# Maturing a nanobody against a cupredoxin domain, one mutation at a time

The binder covered a surface of the target made almost entirely of loops, with a single strand residue at its edge. It was a mixed surface: acidic side chains lay close to small residues, a proline and exposed backbone. The target was a cupredoxin domain-containing protein from Alicyclobacillus, and the binder was a nanobody, a single antibody domain that binds mainly through three loops, CDR1, CDR2 and CDR3. Every structure and every outcome described here was computed; nothing was measured in an assay.

Numbering ran sequentially along each chain as shown, not by an antibody scheme.

Target sequence: MKRWTIRTLPAALTVGAAFAGVLWPAAPTQAQPQSRTVNVTITDSGFIPNQVLALVNAPITLNITNQGHQVHEFAIPYYRIYTADLQPGQKSTVSFSPWTAGQFDMISDPSGTNQPEFTGKFIVTDQK

Starting nanobody sequence: EVQLVESGGGLVQPGGSLRLSCAASGYTFSTYREGWYRQAPGKGREFVAAIYSNGSPYYADSVKGRFTISRDNSKNTVYLQMNSLRAEDTAVYYCAAKQSGYPPPKYWGQGTQVTVSS

Here is the predicted structure of the unmutated complex.
Amino acid sequence: MKRWTIRTLPAALTVGAAFAGVLWPAAPTQAQPQSRTVNVTITDSGFIPNQVLALVNAPITLNITNQGHQVHEFAIPYYRIYTADLQPGQKSTVSFSPWTAGQFDMISDPSGTNQPEFTGKFIVTDQK
Amino acid sequence: EVQLVESGGGLVQPGGSLRLSCAASGYTFSTYREGWYRQAPGKGREFVAAIYSNGSPYYADSVKGRFTISRDNSKNTVYLQMNSLRAEDTAVYYCAAKQSGYPPPKYWGQGTQVTVSS
Repeated sequence: MKRWTIRTLPAALTVGAAFAGVLWPAAPTQAQPQSRTVNVTITDSGFIPNQVLALVNAPITLNITNQGHQVHEFAIPYYRIYTADLQPGQKSTVSFSPWTAGQFDMISDPSGTNQPEFTGKFIVTDQK
Repeated sequence: EVQLVESGGGLVQPGGSLRLSCAASGYTFSTYREGWYRQAPGKGREFVAAIYSNGSPYYADSVKGRFTISRDNSKNTVYLQMNSLRAEDTAVYYCAAKQSGYPPPKYWGQGTQVTVSS
């Protein structure tokens, strides 16, 4: 879910007949909100860290690395975040802005049917 | 048209062995993760084993060391070798195919009965 406002600043000139053309300046690239970055390591026995903290409506980036010896997955089902299957040594990056405060499962679930091999917590607070 | 057809189920004594097969058609078998699931009467469907497109297997703890999953991409077939069978392995066994990054298996077979009884 996107949580930023994009503004375009046109430079428009209204001109009479027989103009050579009006060259519009490129819209300035609006700065993206800074994303908080968390590195998550998957082992064969769980996540490191096994709890990730986030702020409601603030962008977060998860850099996920499988350092185990088996295929693992990363998901936060409430937010519909699902990586591809991660072979040993493979990485994935997920970026989003969580919209609901609470405690949510982050899981590795090779079954695909909500029978995870291990679970961590993705914790979203609404700090003032 | 996608089909997954399980075979090889039957009645077996405790400690016995069975080999299940699942023949697949109608999708690109070699790119899917193939898996086995089972459902005992009155229970939910339970994950048993999976084999990824690169041949890496994954097993539920309850079957690890007793069951072996394998695949033959040239025959579009996945196998489950079940050894040291126990009464609690009694169930309908389902073959299923899952895409990477899409959590529910997309395609399911109709199941084959395995009964472990004296």

On the target, the acidic residues were E73, D85, D109 and E117. P110, S111, G112 and T113 formed a stretch with little side chain, and Y82, T83 and A84 formed another patch. In the starting model, the binder's CDR1 residue R33 hydrogen-bonded to the backbone of P110. CDR2 supplied Y52, N54 and Y58, and CDR3 supplied K98, S100, P103 and P105. Framework residues Y37, R45, F47 and W108 filled in around S111, T113 and Q115.

Each variant below was compared with the working design, meaning the best-ranked sequence up to that point. A mutation was carried forward only if its variant ranked better.

1. The first variant carried P105T, in CDR3. P105 rested against the target's G112 and T113. The mutation was predicted to be strongly deleterious, and the starting sequence remained the working design. The model did not settle on a dependable placement for the variant, so no contacts could be assigned to T105. A likely reason is that threonine gave up proline's rigid, nonpolar ring for a more flexible, partly polar residue.

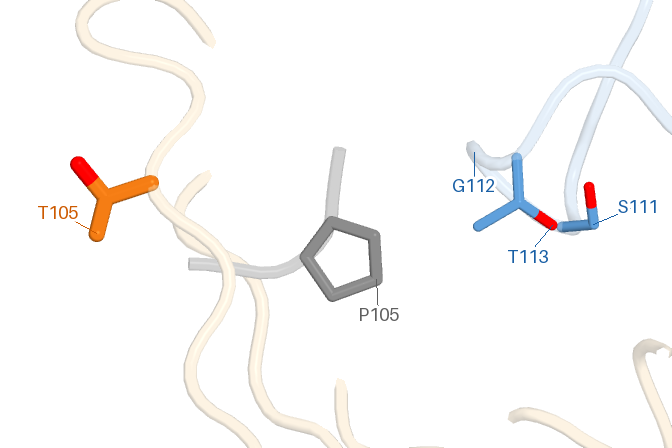
P105T laid onto the earlier design's pose, near target residues S111, G112 and T113, with the old side chain gray, the new one orange and the target's residues blue. Each close-up shows one of several predicted models, with close polar atoms joined by dashes; the text counts only contacts that most of the models share.

2. The next variant carried K98Y, also in CDR3. K98 formed a salt bridge with the target's E73 and lay against G112. In silico, the variant underperformed the working design by a wide margin, and K98 was kept. Its binding pose was too uncertain to show what Y98 touched. Tyrosine is aromatic but uncharged, so the loss of the charge pairing with E73 probably contributed.

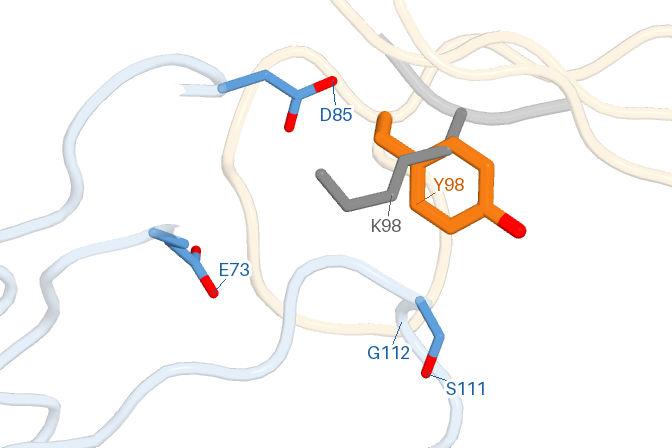
K98Y in close-up, with target residues E73, D85, S111 and G112.

3. G101T added a side chain to a CDR3 glycine. G101 made only slight contact with the target's Y82, T83, A84 and D85. The variant scored far below the working design, which stayed as it was. No reliable arrangement of the complex emerged, leaving the new contacts unknown. Threonine is bulkier than glycine and restricts the backbone more, and either property may have disturbed this close approach.

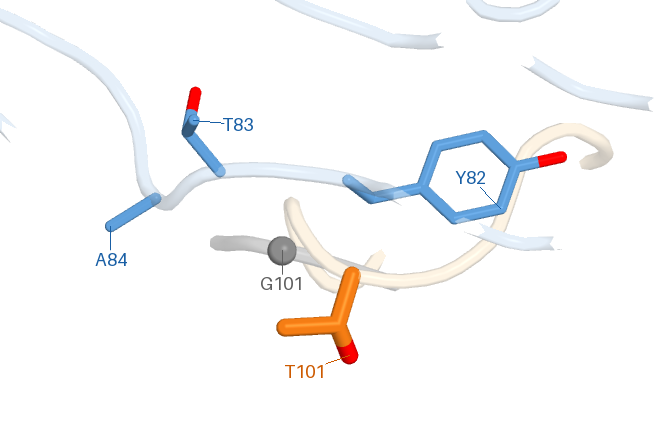
G101T in close-up, with target residues Y82, T83 and A84.

4. P105K returned to the CDR3 proline beside G112 and T113, this time with a long, positively charged side chain. Predicted binding was greatly reduced, and P105 remained in the working design. As with threonine at this position, the modelled pose was not trustworthy enough to assign contacts. Both replacements lacked proline's rigid ring, which may be what this position needed.

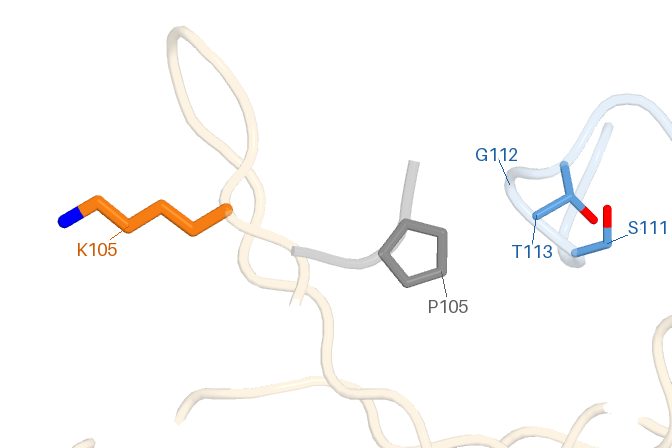
P105K laid onto the earlier design's pose, near target residues S111, G112 and T113.

5. G101S tested a smaller side chain at the CDR3 glycine, which lay lightly against Y82, T83, A84 and D85. The variant ranked far worse than the working design, so the glycine stayed. Again the prediction gave no firm placement from which to read contacts. Serine adds little more than a hydroxyl group, so the position seemed to have little tolerance for any side chain, though the model could not show whether space or backbone freedom was the limit.

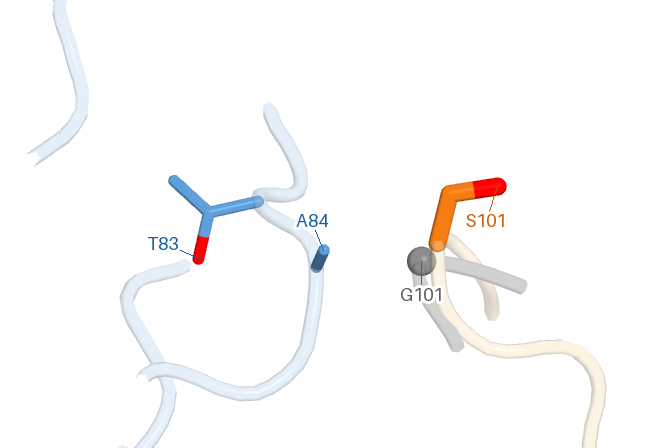
G101S in close-up, with target residues T83 and A84.

6. K106L replaced a charged CDR3 residue with a nonpolar one. K106 had no lasting contact with the target. The variant outperformed the working design in silico and replaced it, so L106 was carried forward. L106 itself still made no steady contact, but the surroundings changed. R33 gained salt bridges with the target's E73 and D85 and a hydrogen bond to the backbone of D109. In exchange, the backbone hydrogen bond from R45 to Q115, the hydrogen bond from Y58 to E117 and the salt bridge from K98 to E73 were lost. The improvement may have come from R33's stronger pairing with acidic residues, an indirect effect that the contacts suggest but do not prove.

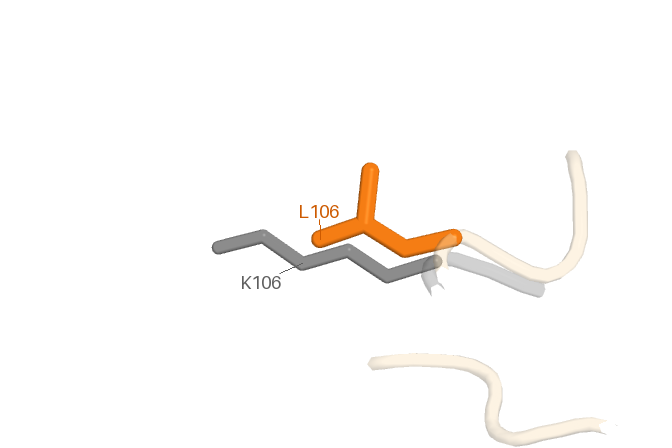
K106L in close-up, with no target residue near enough to be drawn.

7. N54K placed a longer, charged side chain in CDR2. N54 sat against the target's Q87. The mutation was predicted to be highly deleterious, and the working design kept its asparagine. The variant's position on the target was left unresolved, so K54 could not be given a partner. Lysine is longer than asparagine and lacks its amide group, and either difference could have mattered beside the polar Q87.

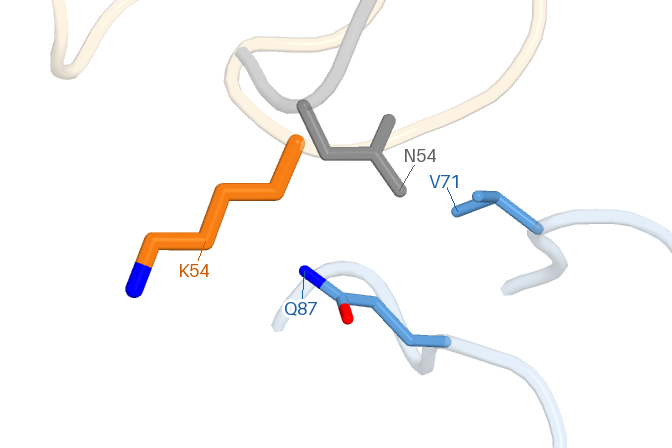
N54K laid onto the earlier design's pose, near target residues V71 and Q87.

8. Y58M changed a CDR2 tyrosine that lay against the target's P110 and E117. The variant scored well below the working design, which was retained. With no well-defined pose, the contacts of M58 remained unknown. Methionine is nonpolar and fairly large but has no aromatic ring or hydroxyl, so hydrophobic bulk alone was probably not enough here.

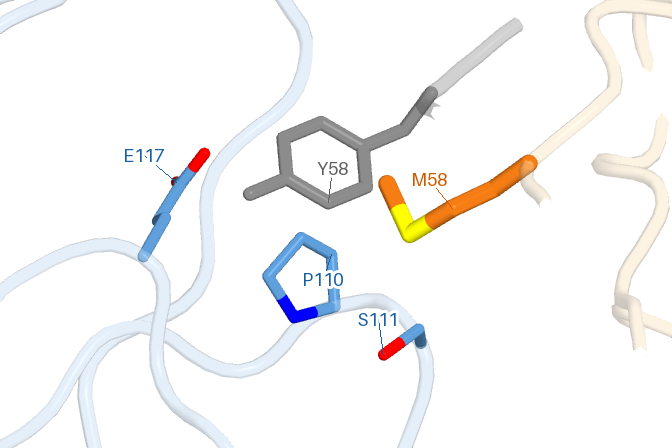
Y58M in close-up, with target residues P110, S111 and E117.

9. N54L put a nonpolar side chain at the CDR2 position facing Q87, where N54 made its contact. In silico, this variant fell far behind the working design, and N54 stayed. The model was again unsure how the variant would sit, so the new contacts could not be described. Leucine cannot hydrogen-bond through its side chain. Like lysine, it lacks the amide of asparagine, which may be the feature that suited Q87.

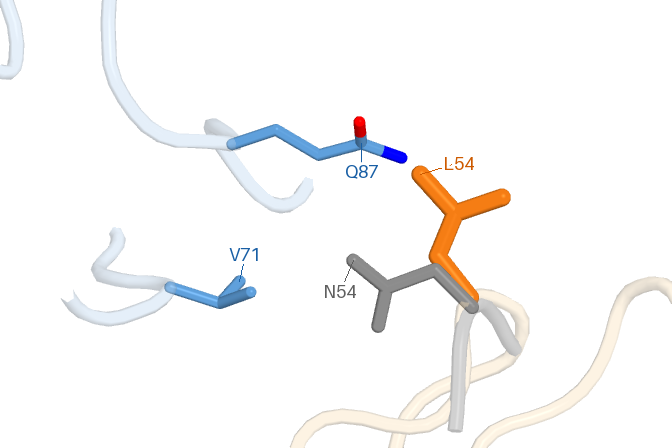
N54L laid onto the earlier design's pose, near target residues V71 and Q87.

10. Y52K exchanged a CDR2 aromatic residue for a positively charged one. Y52 lay against the target's V71 and D85. Predicted binding dropped sharply, and the working design did not change. The computed complex was too indefinite to show whether K52 ever met D85. Lysine could in principle pair with that acidic residue, but it lacks tyrosine's broad aromatic surface, which probably suited V71 better.

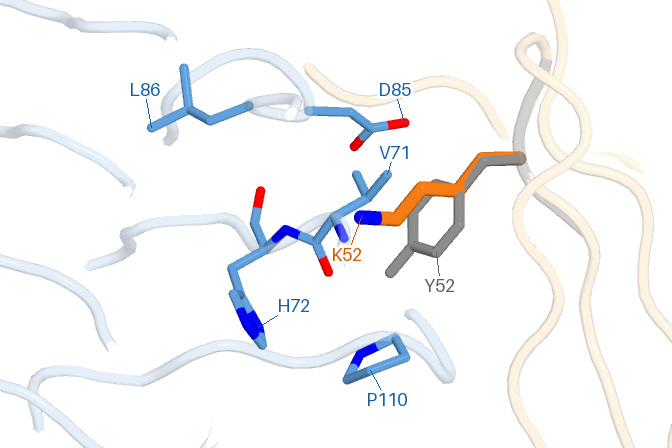
Y52K laid onto the earlier design's pose, near target residues V71, H72, D85, L86 and P110.

11. Y58I tested a branched, nonpolar side chain at the CDR2 position that contacted P110 and E117. The variant ranked far worse, and Y58 was kept. This time the new contacts could be read: I58 still touched P110 but no longer reached E117, and R33 lost its hydrogen bond to the backbone of D109. Isoleucine is smaller than tyrosine and has no aromatic ring, which fits the narrower contact. Methionine lacked the ring too.

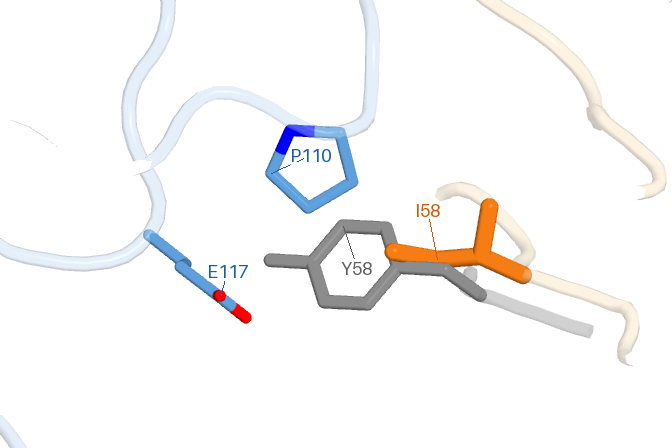
Y58I in close-up, with target residues P110 and E117.

12. S100G removed a small polar side chain from CDR3. That side chain had hydrogen-bonded to the backbone of the target's D85. The variant underperformed the working design by a large margin, so S100 remained. No convincing pose was found for it. Glycine has no hydroxyl with which to replace the hydrogen bond, and this loss is a plausible cause, although glycine also makes a loop more flexible.

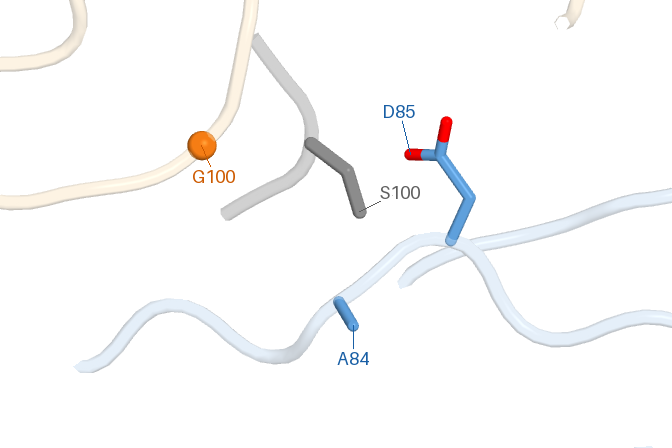
S100G laid onto the earlier design's pose, near target residues A84 and D85.

13. R33K kept the positive charge in CDR1 but changed the group that carried it. R33 formed salt bridges with the target's E73 and D85, hydrogen-bonded to the backbone of D109 and P110, and lay against P110. The mutation was predicted to be neutral, so it was not carried forward and R33 stayed. K33 kept the salt bridge with E73 and the hydrogen bond to the backbone of P110, but lost the links to D85 and D109. Meanwhile Y52 gained a hydrogen bond and close contact with E73, and K98 formed a salt bridge with it. These gains may have offset the losses, with the retained positive charge still serving the acidic surface.

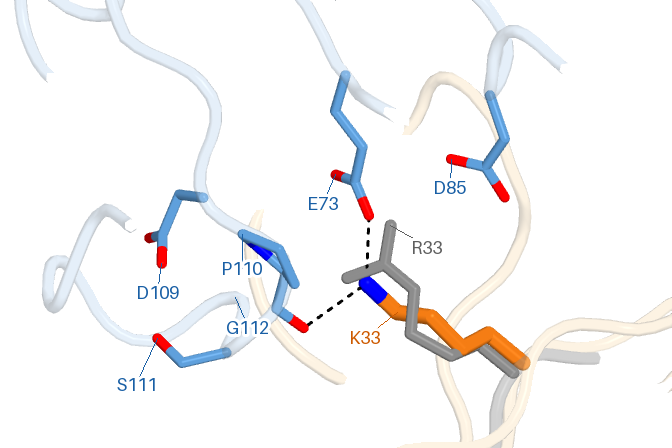
R33K in close-up, with target residues E73, D85, D109, P110, S111 and G112.

14. E34M replaced an acidic CDR1 residue with a nonpolar one. E34 had no lasting contact with the target. The variant ranked better than the working design and took its place, so M34 joined L106. M34 did not touch the target steadily either. Elsewhere, P104 came to rest against Y82, while P105 lost its contact with T113. This exchange of one contact for another does not explain the gain. An effect within the nanobody is possible, but the contacts cannot confirm it.

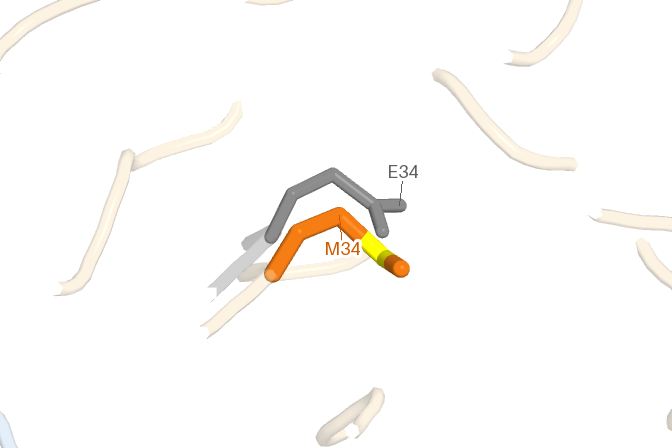
E34M in close-up, with no target residue near enough to be drawn.

15. G101Y introduced a large aromatic side chain at the CDR3 glycine, which in the working design lay lightly against Y82, T83 and A84. The variant was predicted to be far worse, and G101 was kept. Its placement was not reliable enough to reveal any contact made by Y101. Serine, threonine and tyrosine differ widely in size, yet all add a side chain where glycine has none, and that shared change is the likeliest problem.

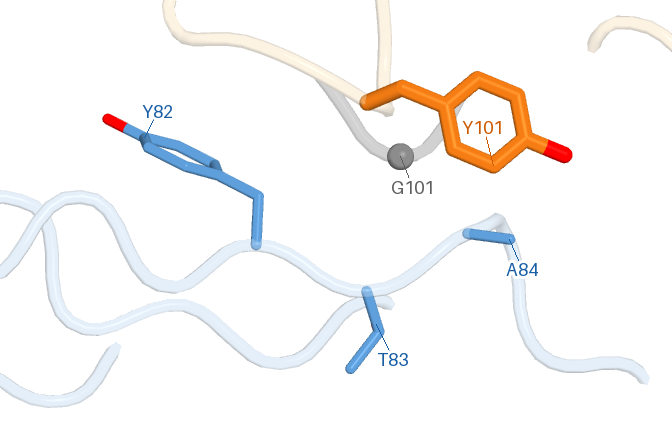
G101Y in close-up, with target residues Y82, T83 and A84.

16. L106Y revisited the CDR3 position that had been lysine at the start. In the working design, L106 now lay against the target's G112. The variant scored far below the working design, and leucine stayed. Yet Y106 kept the contact with G112 and added a hydrogen bond to its backbone, while Y37 gained contact with T113. The listed contacts therefore do not explain the decline. Tyrosine's greater bulk may have carried a cost that they do not show.

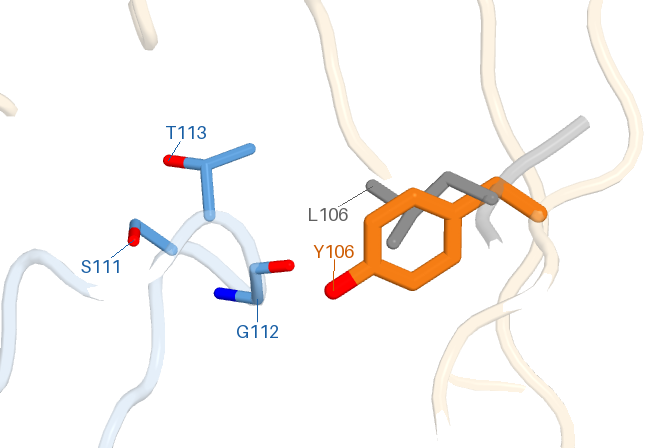
L106Y in close-up, with target residues S111, G112 and T113.

17. R33I put a nonpolar, uncharged side chain at the CDR1 position that bridged E73 and D85, hydrogen-bonded to the backbone of D109 and P110, and touched P110. Predicted binding was greatly reduced, and R33 was retained. The model offered no dependable pose for I33. Isoleucine cannot form salt bridges, whereas lysine, which can, had been neutral here. The contrast points to positive charge as the important property.

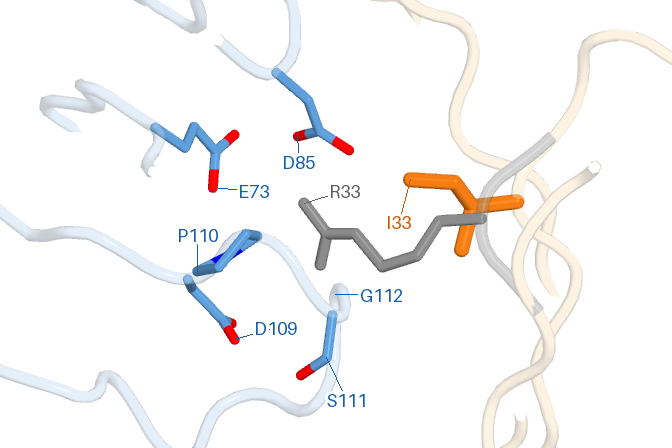
R33I in close-up, with target residues E73, D85, D109, P110, S111 and G112.

The best design overall was the working design set by E34M, which combined M34 with L106. It ranked far better in silico than the starting sequence, and its interface was predicted with confidence.

Final nanobody sequence: EVQLVESGGGLVQPGGSLRLSCAASGYTFSTYRMGWYRQAPGKGREFVAAIYSNGSPYYADSVKGRFTISRDNSKNTVYLQMNSLRAEDTAVYYCAAKQSGYPPPLYWGQGTQVTVSS

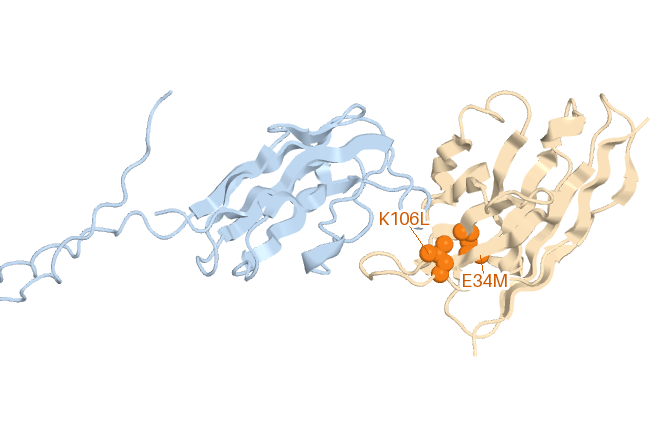
The whole final complex, with the target in pale blue, the binder in pale orange and the side chains that differ from the start as orange spheres.

Taken together, the predictions favored a binder that met this target's acidic residues with positive charge and its small, exposed loops with well-fitted neutral side chains. Position 33 needed a positive charge facing E73 and D85: arginine and lysine ranked about equally, while isoleucine ranked far worse. K98 was also favored over tyrosine, but that comparison was made only in the starting design, and its salt bridge with E73 was absent from the final model.

In CDR2, the predictions favored aromatic residues at 52, against V71 and D85, and at 58, against P110 and E117. Lysine did not substitute at 52, nor did methionine or isoleucine at 58. Position 54 favored asparagine beside Q87 over either a charged or a nonpolar replacement.

In CDR3, S100 was favored for a side chain that could hydrogen-bond to the backbone of D85. G101 was best left without a side chain near Y82, T83 and A84. Proline was favored at 105 over threonine and lysine, although both were tested before the later changes.

The two improvements came at positions with no steady target contact when they were mutated, and both replaced a charged residue with a nonpolar one. At 106, losing the charge was not sufficient, since leucine ranked well and tyrosine did not. At 34, only methionine was tried, and the reason for its benefit remained open. The predictions therefore favored keeping the contacts that already fitted, avoiding added bulk at G101, and looking beyond the direct contacts for improvement.